The starting design is an antibody Fv that sits against a mostly helical face of an HK97 gp10 family phage protein from unclassified Betaproteobacteria. All structures and outcomes here are computed predictions, not measurements.

Target: MINFEEKRAAAAAHIRRTVDEVLKVAQSARASAMVAGGSKPHVSISKQVSDLNDAYFRAMLSGIEFATRGHFDHGRESYGFTEWILRGRLVDVTVRAKQGDPG

Starting design: VH: QVQLQQPGAELVKPGASVRLSCKASGYTFTFGIIYWVRQRPGQGLQSIGGIFALNGITNFNERFKTKATLTVDKSSSIAYLQLNSLTSEDSAVYYCTRFSLLYGGKGFDYWGQGTLVTVSA VL: DIQMTQTTSSLSASLGDRVTISCRASQDISNYLNWYQQKPDGTVKLLIYYTSNLHSGVSSRFSGSGSGTDYSLTIKNLEQEDIATYFCQQLYSAPFTFGGGTKLEIK

In silico complex, binder last:
């Protein structure tokens, strides 16, 4: 007999832990983050960078992949920013980088 | 040059714990992820788990969740693997390796020399 | 867990030969596949990442190819220093699992 209340609580705790770890990575990288969504949270992260190859910015992306066990897509340019989407098993993450003028 | 320095060997008794060190240099340690890999005698390589040095979050291979603890000392650029309740089954070489930070990941791009752990009565 | 299989555990070849080492994943790993060299003294080095990219300082005698579930490492103009065990690894899904290794010997 499976205890559905224990299983539901464990799944919710795993989701919260994953969200918390993603937020901790964003905070450590001094990025802004917002969480939305119901049973599958979506974390939106924004950071201004001068160069998309910046090691600190790449460290943030790697940390998020590590926390979620997922992979970002290749990135897509849009109006004044580049956006990466990670569709994780428990949590989705979007990272938007607003870059400075490359000169 | 990226380098990961590990002690060569540790001799420990069954039931004890051991803490293995991995001193990193040649890159910004806090931006890196360190993984640990075990190789039993005559066997292949097995991932234990990793730690993100910036904030200490960890990922474990489930079979090592209770055997292993991962920590870092950011100020000294040292990653630690602690192995608990040692048995002869834990006798192996333990490598530390760096996980690359580029898109798509380069994987384990630089490796320590490995520490031979021998569990003997 | 994704199982990585290297069916050839040991391979004997002559200096100057061209050898190919195979690796198969239990599911599609979308080219998230690395190759490593472990020398007899235990030293491990990354050779190839993401199926076909040479890591910094690795000889162009090494090349990697494949897709989906099937991948290979090719070593041409074999040299004495190539005596080692070669491991594949998937980095598609944690835990990042390794193949069993292929030991290369020079006869």
């Amino acid at each position: 007999m499976i205890n559905f209340e224990e299983k539901r609580a464990a799944a919710a705790a795993h989701i919260r832990r994953t969200v918390d770890e993603v937020l901790k990575v964003a905070q450590s990288a001094r990025a802004s983050a917002m969480v939305a969504g119901g049973s599958k949270p979506h974390v939106s992260i924004s950071k201004q960078v001068s160069d998309l190859n910046d090691a600190y910015f790449r460290a943030m992306l790697s940390g998020i992949e590590f926390a979620t066990r997922g992979h970002f897509d290749h990135g897509r340019e849009s109006y004044g920013f580049t956006e990466w989407i990670l569709r994780g098993r428990l949590v989705d993450v979007t990272v938007r980088a607003k870059q400075g003028d490359p000169g | 040059q990226v380098q990961l320095q590990q002690p060569g060997a540790e001799l420990v008794k069954p039931g004890a714990s051991v803490r293995l060190s991995c001193k990193a240099s040649g890159y910004t340690f806090t931006f890196g992820i360190i993984y640990w890999v075990r190789q039993r005698p005559g066997q292949g390589l097995q991932s234990i788990g990793g730690i993100f040095a910036l904030n200490g979050i960890t990922n474990f291979n489930e079979r090592f969740k209770t055997k292993a603890t991962l920590t870092v000392d950011k100020s000294s650029s040292i990653a630690y693997l602690q192995l608990n309740s040692l048995t002869s089954e834990d006798s192996a070489v333990y490598y530390c390796t760096r996980f690359s930070l580029l898109y798509g990941g380069k994987g384990f791009d630089y490796w320590g020399q490995g520490t031979l752990v021998t569990v003997s009565a | 867990d994704i199982q990585m299989t290297q069916t050839t555990s040991s391979l004997s070849a002559s200096l100057g030969d061209r050898v190919t080492i195979s690796c198969r994943a239990s599911q599609d790993i979308s080219n998230y596949l690395n190759w490593y060299q472990q020398k007899p003294d235990g030293t491990v080095k990354l050779l190839i990442y993401y199926t076909s990219n040479l890591h910094s300082g690795v000889s162009s005698r090494f090349s990697g190819s494949g897709s989906g579930t099937d991948y290979s490492l090719t070593i041409k103009n074999l040299e004495q220093e190539d005596i080692a065990t070669y491991f594949c690894q998937q980095l598609y899904s944690a835990p990042f699992t390794f193949g069993g290794g292929t030991k290369l010997e020079i006869k």

Binder residues carry H: (heavy chain) or L: (light chain), and target residues have no prefix. Numbering runs sequentially along each chain.

H:Ile33, H:Tyr35, H:Phe52, H:Ile57 and H:Asn59 surround the target's Phe66. CDR-H3 lies along the helix from Arg58 to Ser62, while the light chain meets the loop bearing Arg69 and His71. Each mutant is made from, and compared with, the best design so far, called the working design.

Q: Does glycine in place of H:Leu54 weaken the predicted interaction?

A: Yes, greatly. This CDR-H2 leucine rests on Ser28, and the mutant has no reliable modelled pose. Glycine removes the side chain and may also loosen the loop.

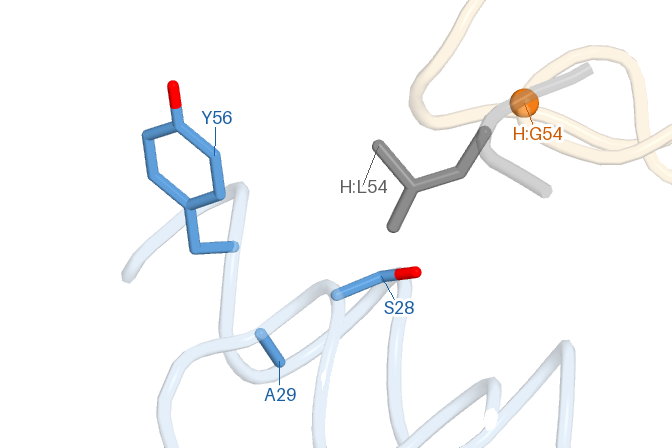
Glycine in place of H:Leu54 near Ser28, with the old side chain gray, the new residue orange and target residues blue. The close-ups each come from a single predicted structure, whose polar contacts are dashed; the text goes by what most predictions agree on, which may be fewer bonds.

Q: With phenylalanine in place of H:Leu101, is predicted binding tighter or looser?

A: Neither; it is about the same. In CDR-H3, leucine touches Ala59 and Ser62, and its backbone hydrogen-bonds to Ser62. Phenylalanine meets Glu65 and His71 instead, while H:Phe60 loses its backbone bond to Arg69 and H:Tyr103 leaves Trp84. Gains and losses seem to cancel, and leucine stays.

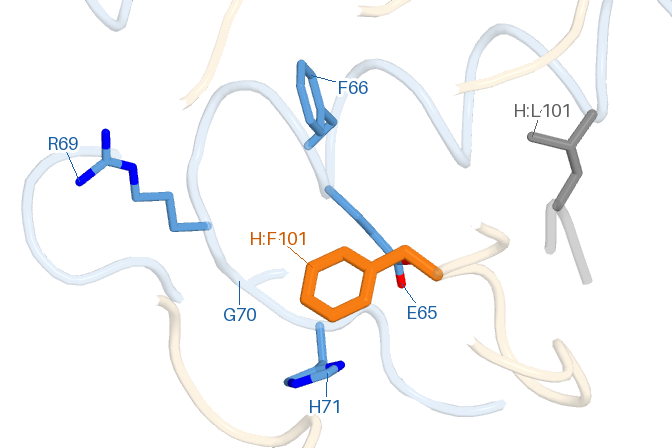
Phenylalanine in place of H:Leu101 near Glu65 and His71, with the old binder laid onto the new pose.

Q: Up, down or flat: predicted binding with valine in place of H:Ser100?

A: Flat. Both residues only graze Ser62, so this CDR-H3 side chain probably contributes little. Serine stays.

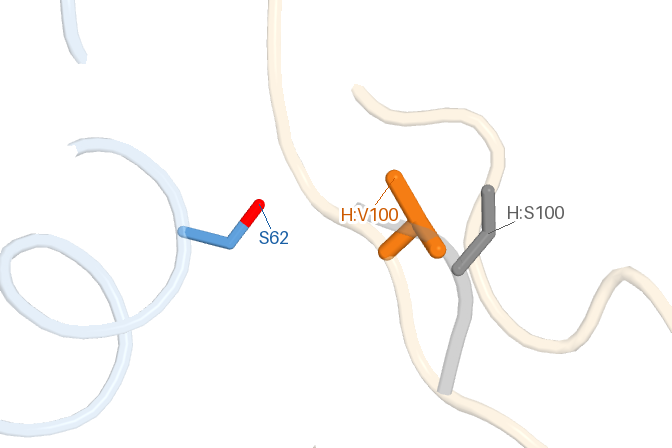
Valine in place of H:Ser100, beside Ser62.

Q: Better, worse or a tie: how is phenylalanine in place of H:Ile57 predicted to fare?

A: Far worse. This CDR-H2 isoleucine nestles against Glu21, Phe66 and Ala67. The mutant cannot be placed with confidence, perhaps because the ring is too bulky there.

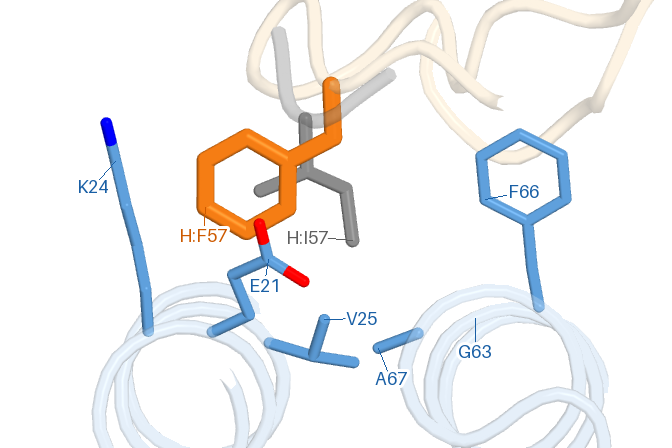
Phenylalanine in place of H:Ile57, near Glu21, Phe66 and Ala67.

Q: Is arginine in place of H:Ile57 harmful or helpful to the modelled complex?

A: Very harmful. Arginine might in principle pair with Glu21, but no dependable pose emerges. A long, charged side chain probably substitutes poorly for isoleucine against nonpolar Phe66 and Ala67.

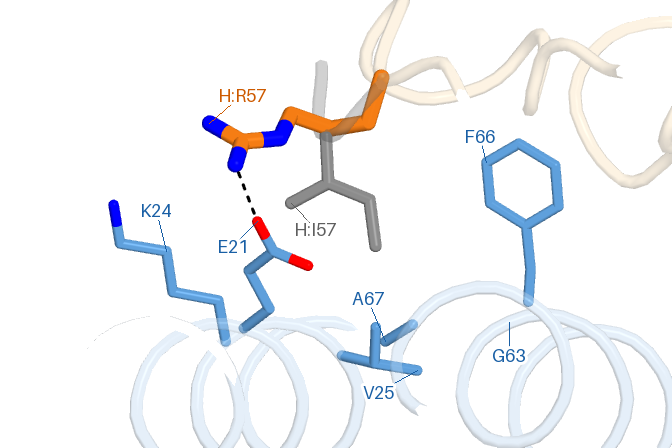
Arginine in place of H:Ile57, near Glu21, Lys24 and Phe66.

Q: Does serine in place of L:Tyr32 hurt predicted binding?

A: Yes, badly. The CDR-L1 tyrosine lies against His71, which serine is probably too short to reach. How the mutant sits is uncertain.

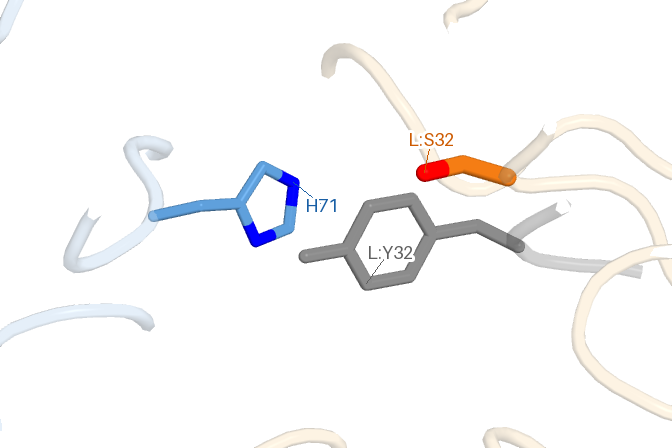
Serine in place of L:Tyr32, beside His71.

Q: Does valine in place of H:Gly50 weaken the predicted interaction?

A: Yes, severely. This CDR-H2 glycine just brushes Phe66. The mutant yields no trustworthy pose, and a branched side chain may crowd the residues around that ring.

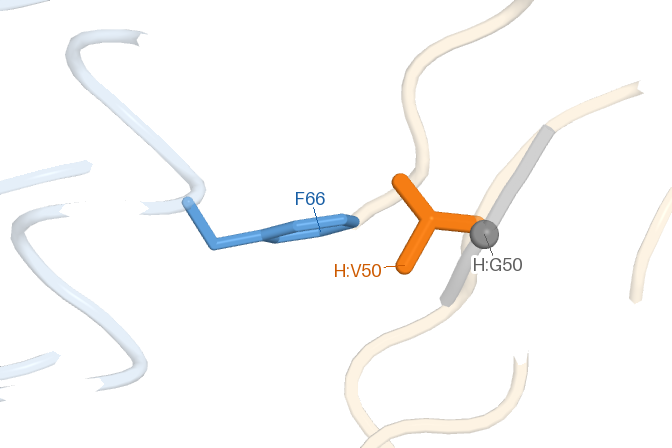
Valine in place of H:Gly50 near Phe66, with the mutant laid onto the earlier design's pose.

Q: With leucine in place of H:Tyr103, is binding expected to be tighter or looser?

A: Neither; it is little changed. The CDR-H3 tyrosine touches Arg58, Leu61 and Trp84, whereas leucine keeps only Arg58. The contacts do not explain why that loss costs so little. Tyrosine stays.

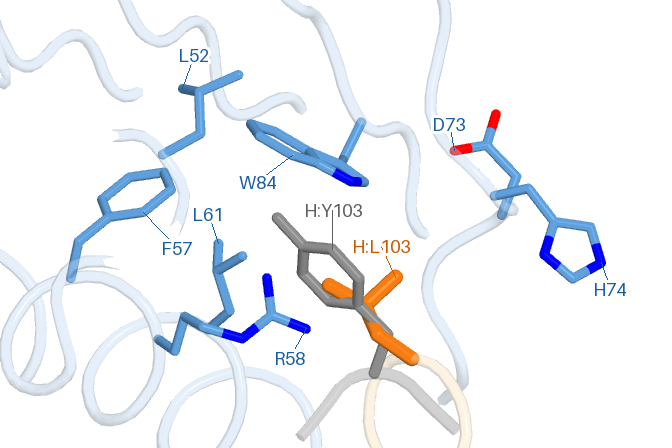
Leucine in place of H:Tyr103, near Arg58, Leu61 and Trp84.

Q: Up, down or flat: predicted binding with threonine in place of H:Ile57?

A: Sharply down, with no convincing pose. Threonine branches like isoleucine but is smaller and polar. Together with phenylalanine and arginine, it suggests that the site beside Phe66 and Ala67 needs both isoleucine's shape and its nonpolar surface.

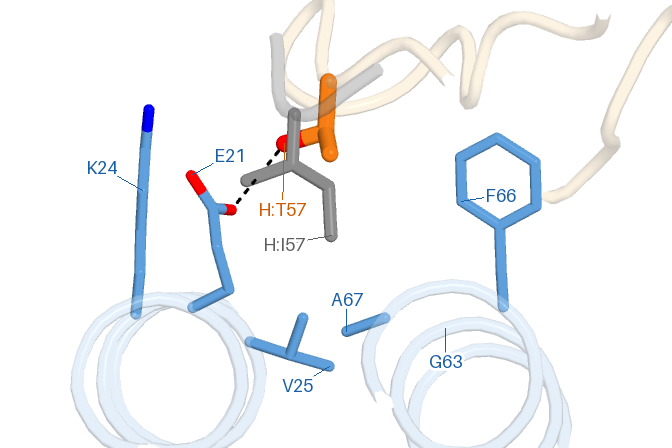
Threonine in place of H:Ile57, near Glu21, Phe66 and Ala67.

Q: Is lysine in place of L:Leu91 predicted to be better, worse or a tie?

A: A tie. This CDR-L3 residue hydrogen-bonds to His71 through its backbone, which may be why lysine serves equally well. The backbone bond from H:Phe60 to Arg69 disappears at no evident cost. Leucine stays.

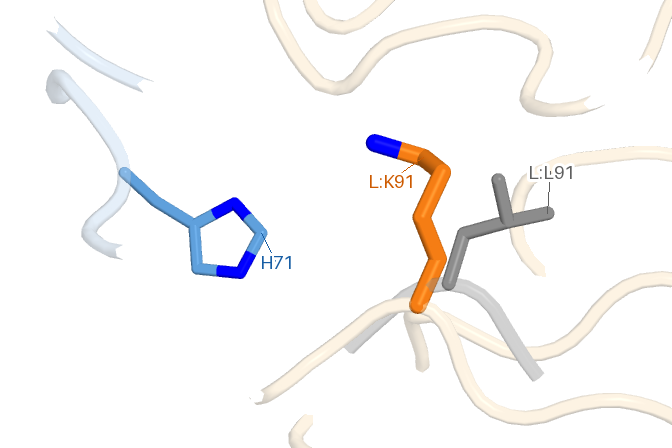
Lysine in place of L:Leu91, beside His71.

Q: Is tyrosine in place of H:Leu101 harmful or helpful to the modelled complex?

A: Roughly neutral. Tyrosine still touches Ser62, but trades the Ala59 contact and the backbone bond for contacts with Arg58 and Glu65. The backbone of H:Leu102 also bonds to Glu65. A ring again appears to rearrange contacts without net gain, so leucine stays.

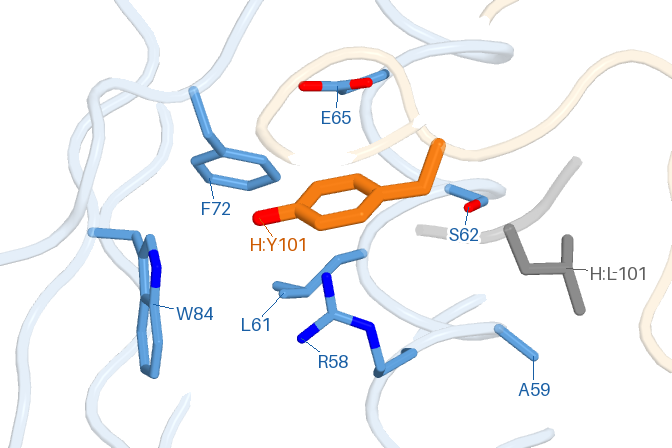
Tyrosine in place of H:Leu101, near Arg58, Ser62 and Glu65.

Q: Does leucine in place of H:Phe31 hurt predicted binding?

A: No, it helps, and this mutant becomes the working design. Both CDR-H1 residues rest on Ala55, Tyr56 and Ala59, so the contacts alone do not explain the gain. A smaller side chain may settle more easily against this helix.

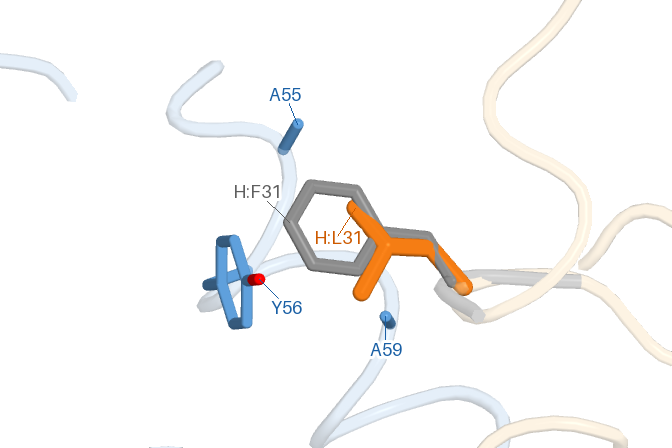
Leucine in place of H:Phe31, near Ala55, Tyr56 and Ala59.

Q: Does glutamate in place of L:Tyr32 weaken the predicted interaction?

A: Yes, greatly. Glutamate only skims His71, where tyrosine lies against it. H:Ile33 also loses Ser62, and H:Tyr103 loses the contact it has with His74 in the working design. A negative charge apparently cannot replace the ring.

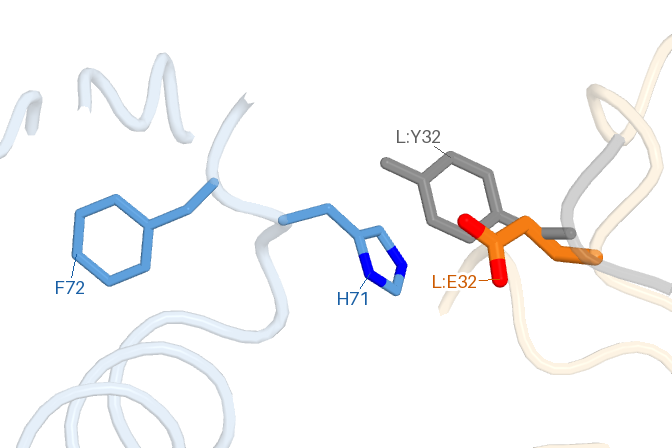
Glutamate in place of L:Tyr32, near His71 and Phe72.

Q: With threonine in place of H:Leu31, is predicted binding tighter or looser?

A: Neither; it roughly matches the working design. Threonine keeps the contacts with Ala55, Tyr56 and Ala59, and H:Thr30 gains a hydrogen bond to Tyr56. Compactness may matter more here than being nonpolar. Leucine stays.

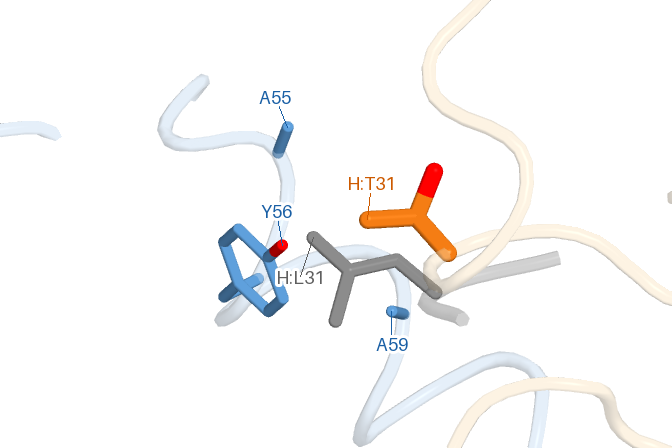
Threonine in place of H:Leu31, near Ala55, Tyr56 and Ala59.

Q: Up, down or flat: predicted binding with glycine in place of H:Leu54, now alongside H:Leu31?

A: Far down. Leucine's contact with Ser28 goes, glycine finds no lasting partner, and H:Ile33 loses Ser62. The leucine may help seat the heavy chain beyond its own contact.

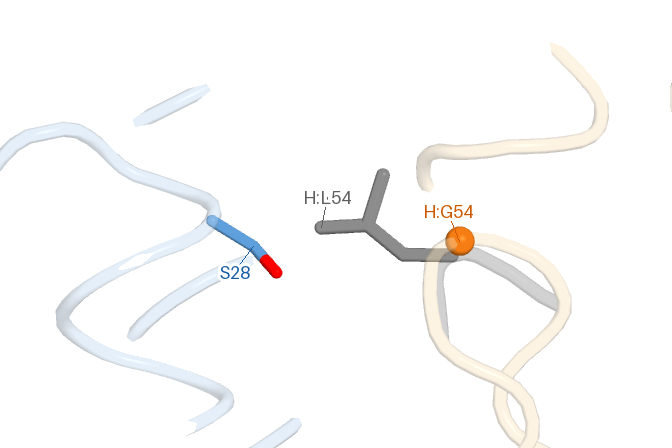
Glycine in place of H:Leu54, beside Ser28.

Q: Better, worse or a tie: how is serine in place of L:Tyr32 predicted to fare in this working design?

A: Much worse. Serine makes no consistent contact with the target, supporting the idea that tyrosine's ring matters against His71.

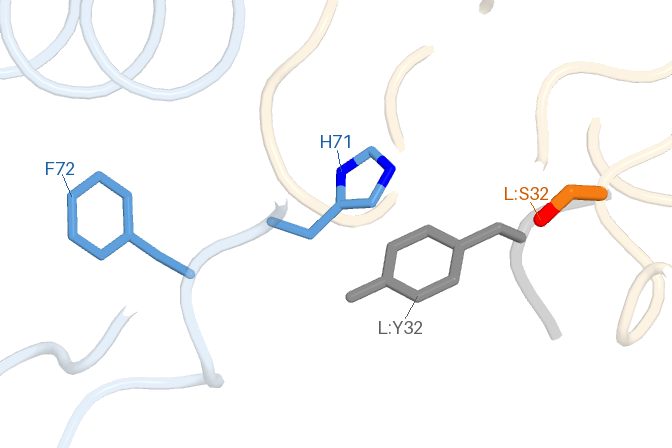
Serine in place of L:Tyr32, near His71 and Phe72.

Q: Is alanine in place of H:Gly50 harmful or helpful to the modelled complex?

A: Very harmful. Alanine meets Phe66 more fully than glycine does, but H:Tyr35 loses its contact with that ring. As with valine, the added side chain seems to take up room that Phe66 needs.

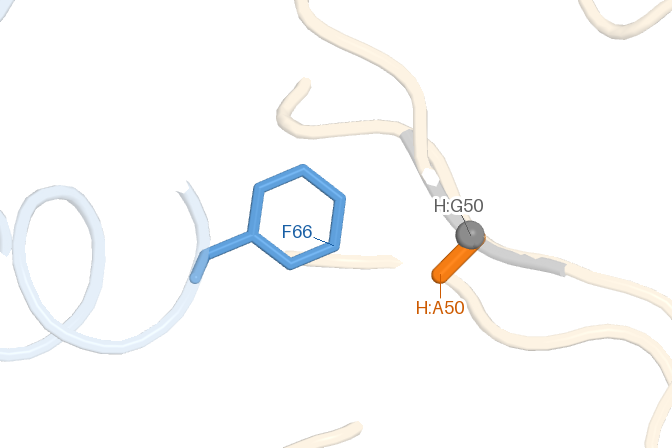
Alanine in place of H:Gly50, beside Phe66.

Q: Does tryptophan in place of H:Tyr103 hurt predicted binding?

A: No, it helps, and the substitution is kept. In the working design, tyrosine touches Arg58, His74 and Trp84 and hydrogen-bonds to Trp84. Tryptophan lies against Arg58, Leu61 and Trp84. Its broader ring may cover this patch well enough to outweigh losing both that bond and the backbone bond from L:Leu91 to His71.

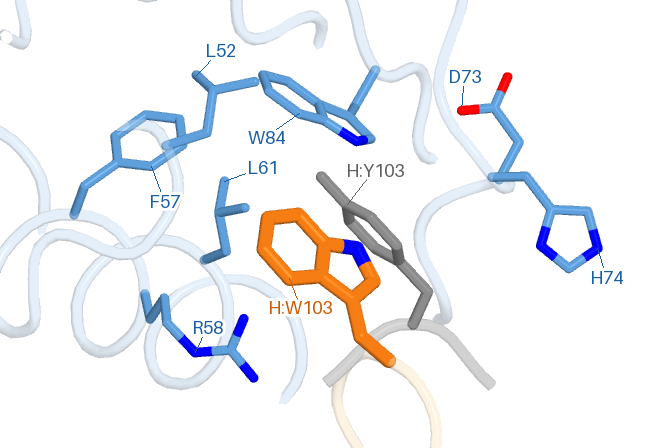
Tryptophan in place of H:Tyr103, near Arg58, Leu61 and Trp84.

The best design overall carries leucine in place of H:Phe31 and tryptophan in place of H:Tyr103. It is predicted to bind far better than the starting design, with a confidently modelled interface.

Final design: VH: QVQLQQPGAELVKPGASVRLSCKASGYTFTLGIIYWVRQRPGQGLQSIGGIFALNGITNFNERFKTKATLTVDKSSSIAYLQLNSLTSEDSAVYYCTRFSLLWGGKGFDYWGQGTLVTVSA VL: DIQMTQTTSSLSASLGDRVTISCRASQDISNYLNWYQQKPDGTVKLLIYYTSNLHSGVSSRFSGSGSGTDYSLTIKNLEQEDIATYFCQQLYSAPFTFGGGTKLEIK

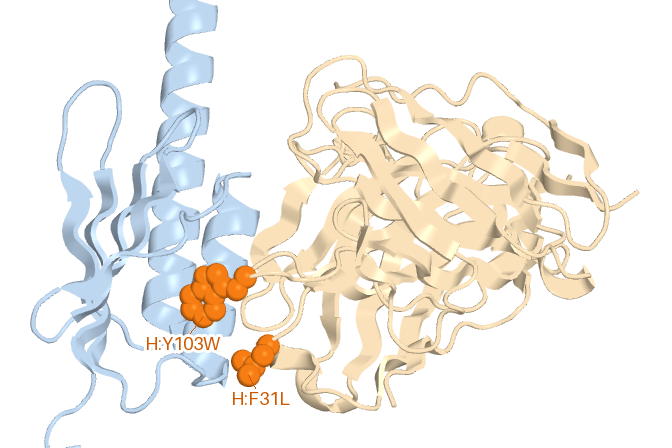
The whole final complex, with the target pale blue, the binder pale orange and the substituted side chains as orange spheres.

The predictions favor a binder that encloses Phe66 with H:Ile33, H:Tyr35, H:Phe52 and H:Ile57, while H:Asn59 hydrogen-bonds to the Phe66 backbone and to Arg69. They favor glycine at H:50, leucine at H:54 against Ser28, a compact residue such as leucine or threonine at H:31, and tryptophan at H:103 across Arg58, Leu61 and Trp84. They also favor keeping L:Tyr32, although its His71 contact is not evident in the final model.

H:Ser100, H:Leu101 and L:Leu91 tolerate the substitutions tried without clear gain. The changes to avoid, by these predictions, are adding a side chain at H:Gly50, removing that of H:Leu54, making H:Ile57 aromatic, charged or polar, and exchanging the ring of L:Tyr32 for a small polar or acidic group.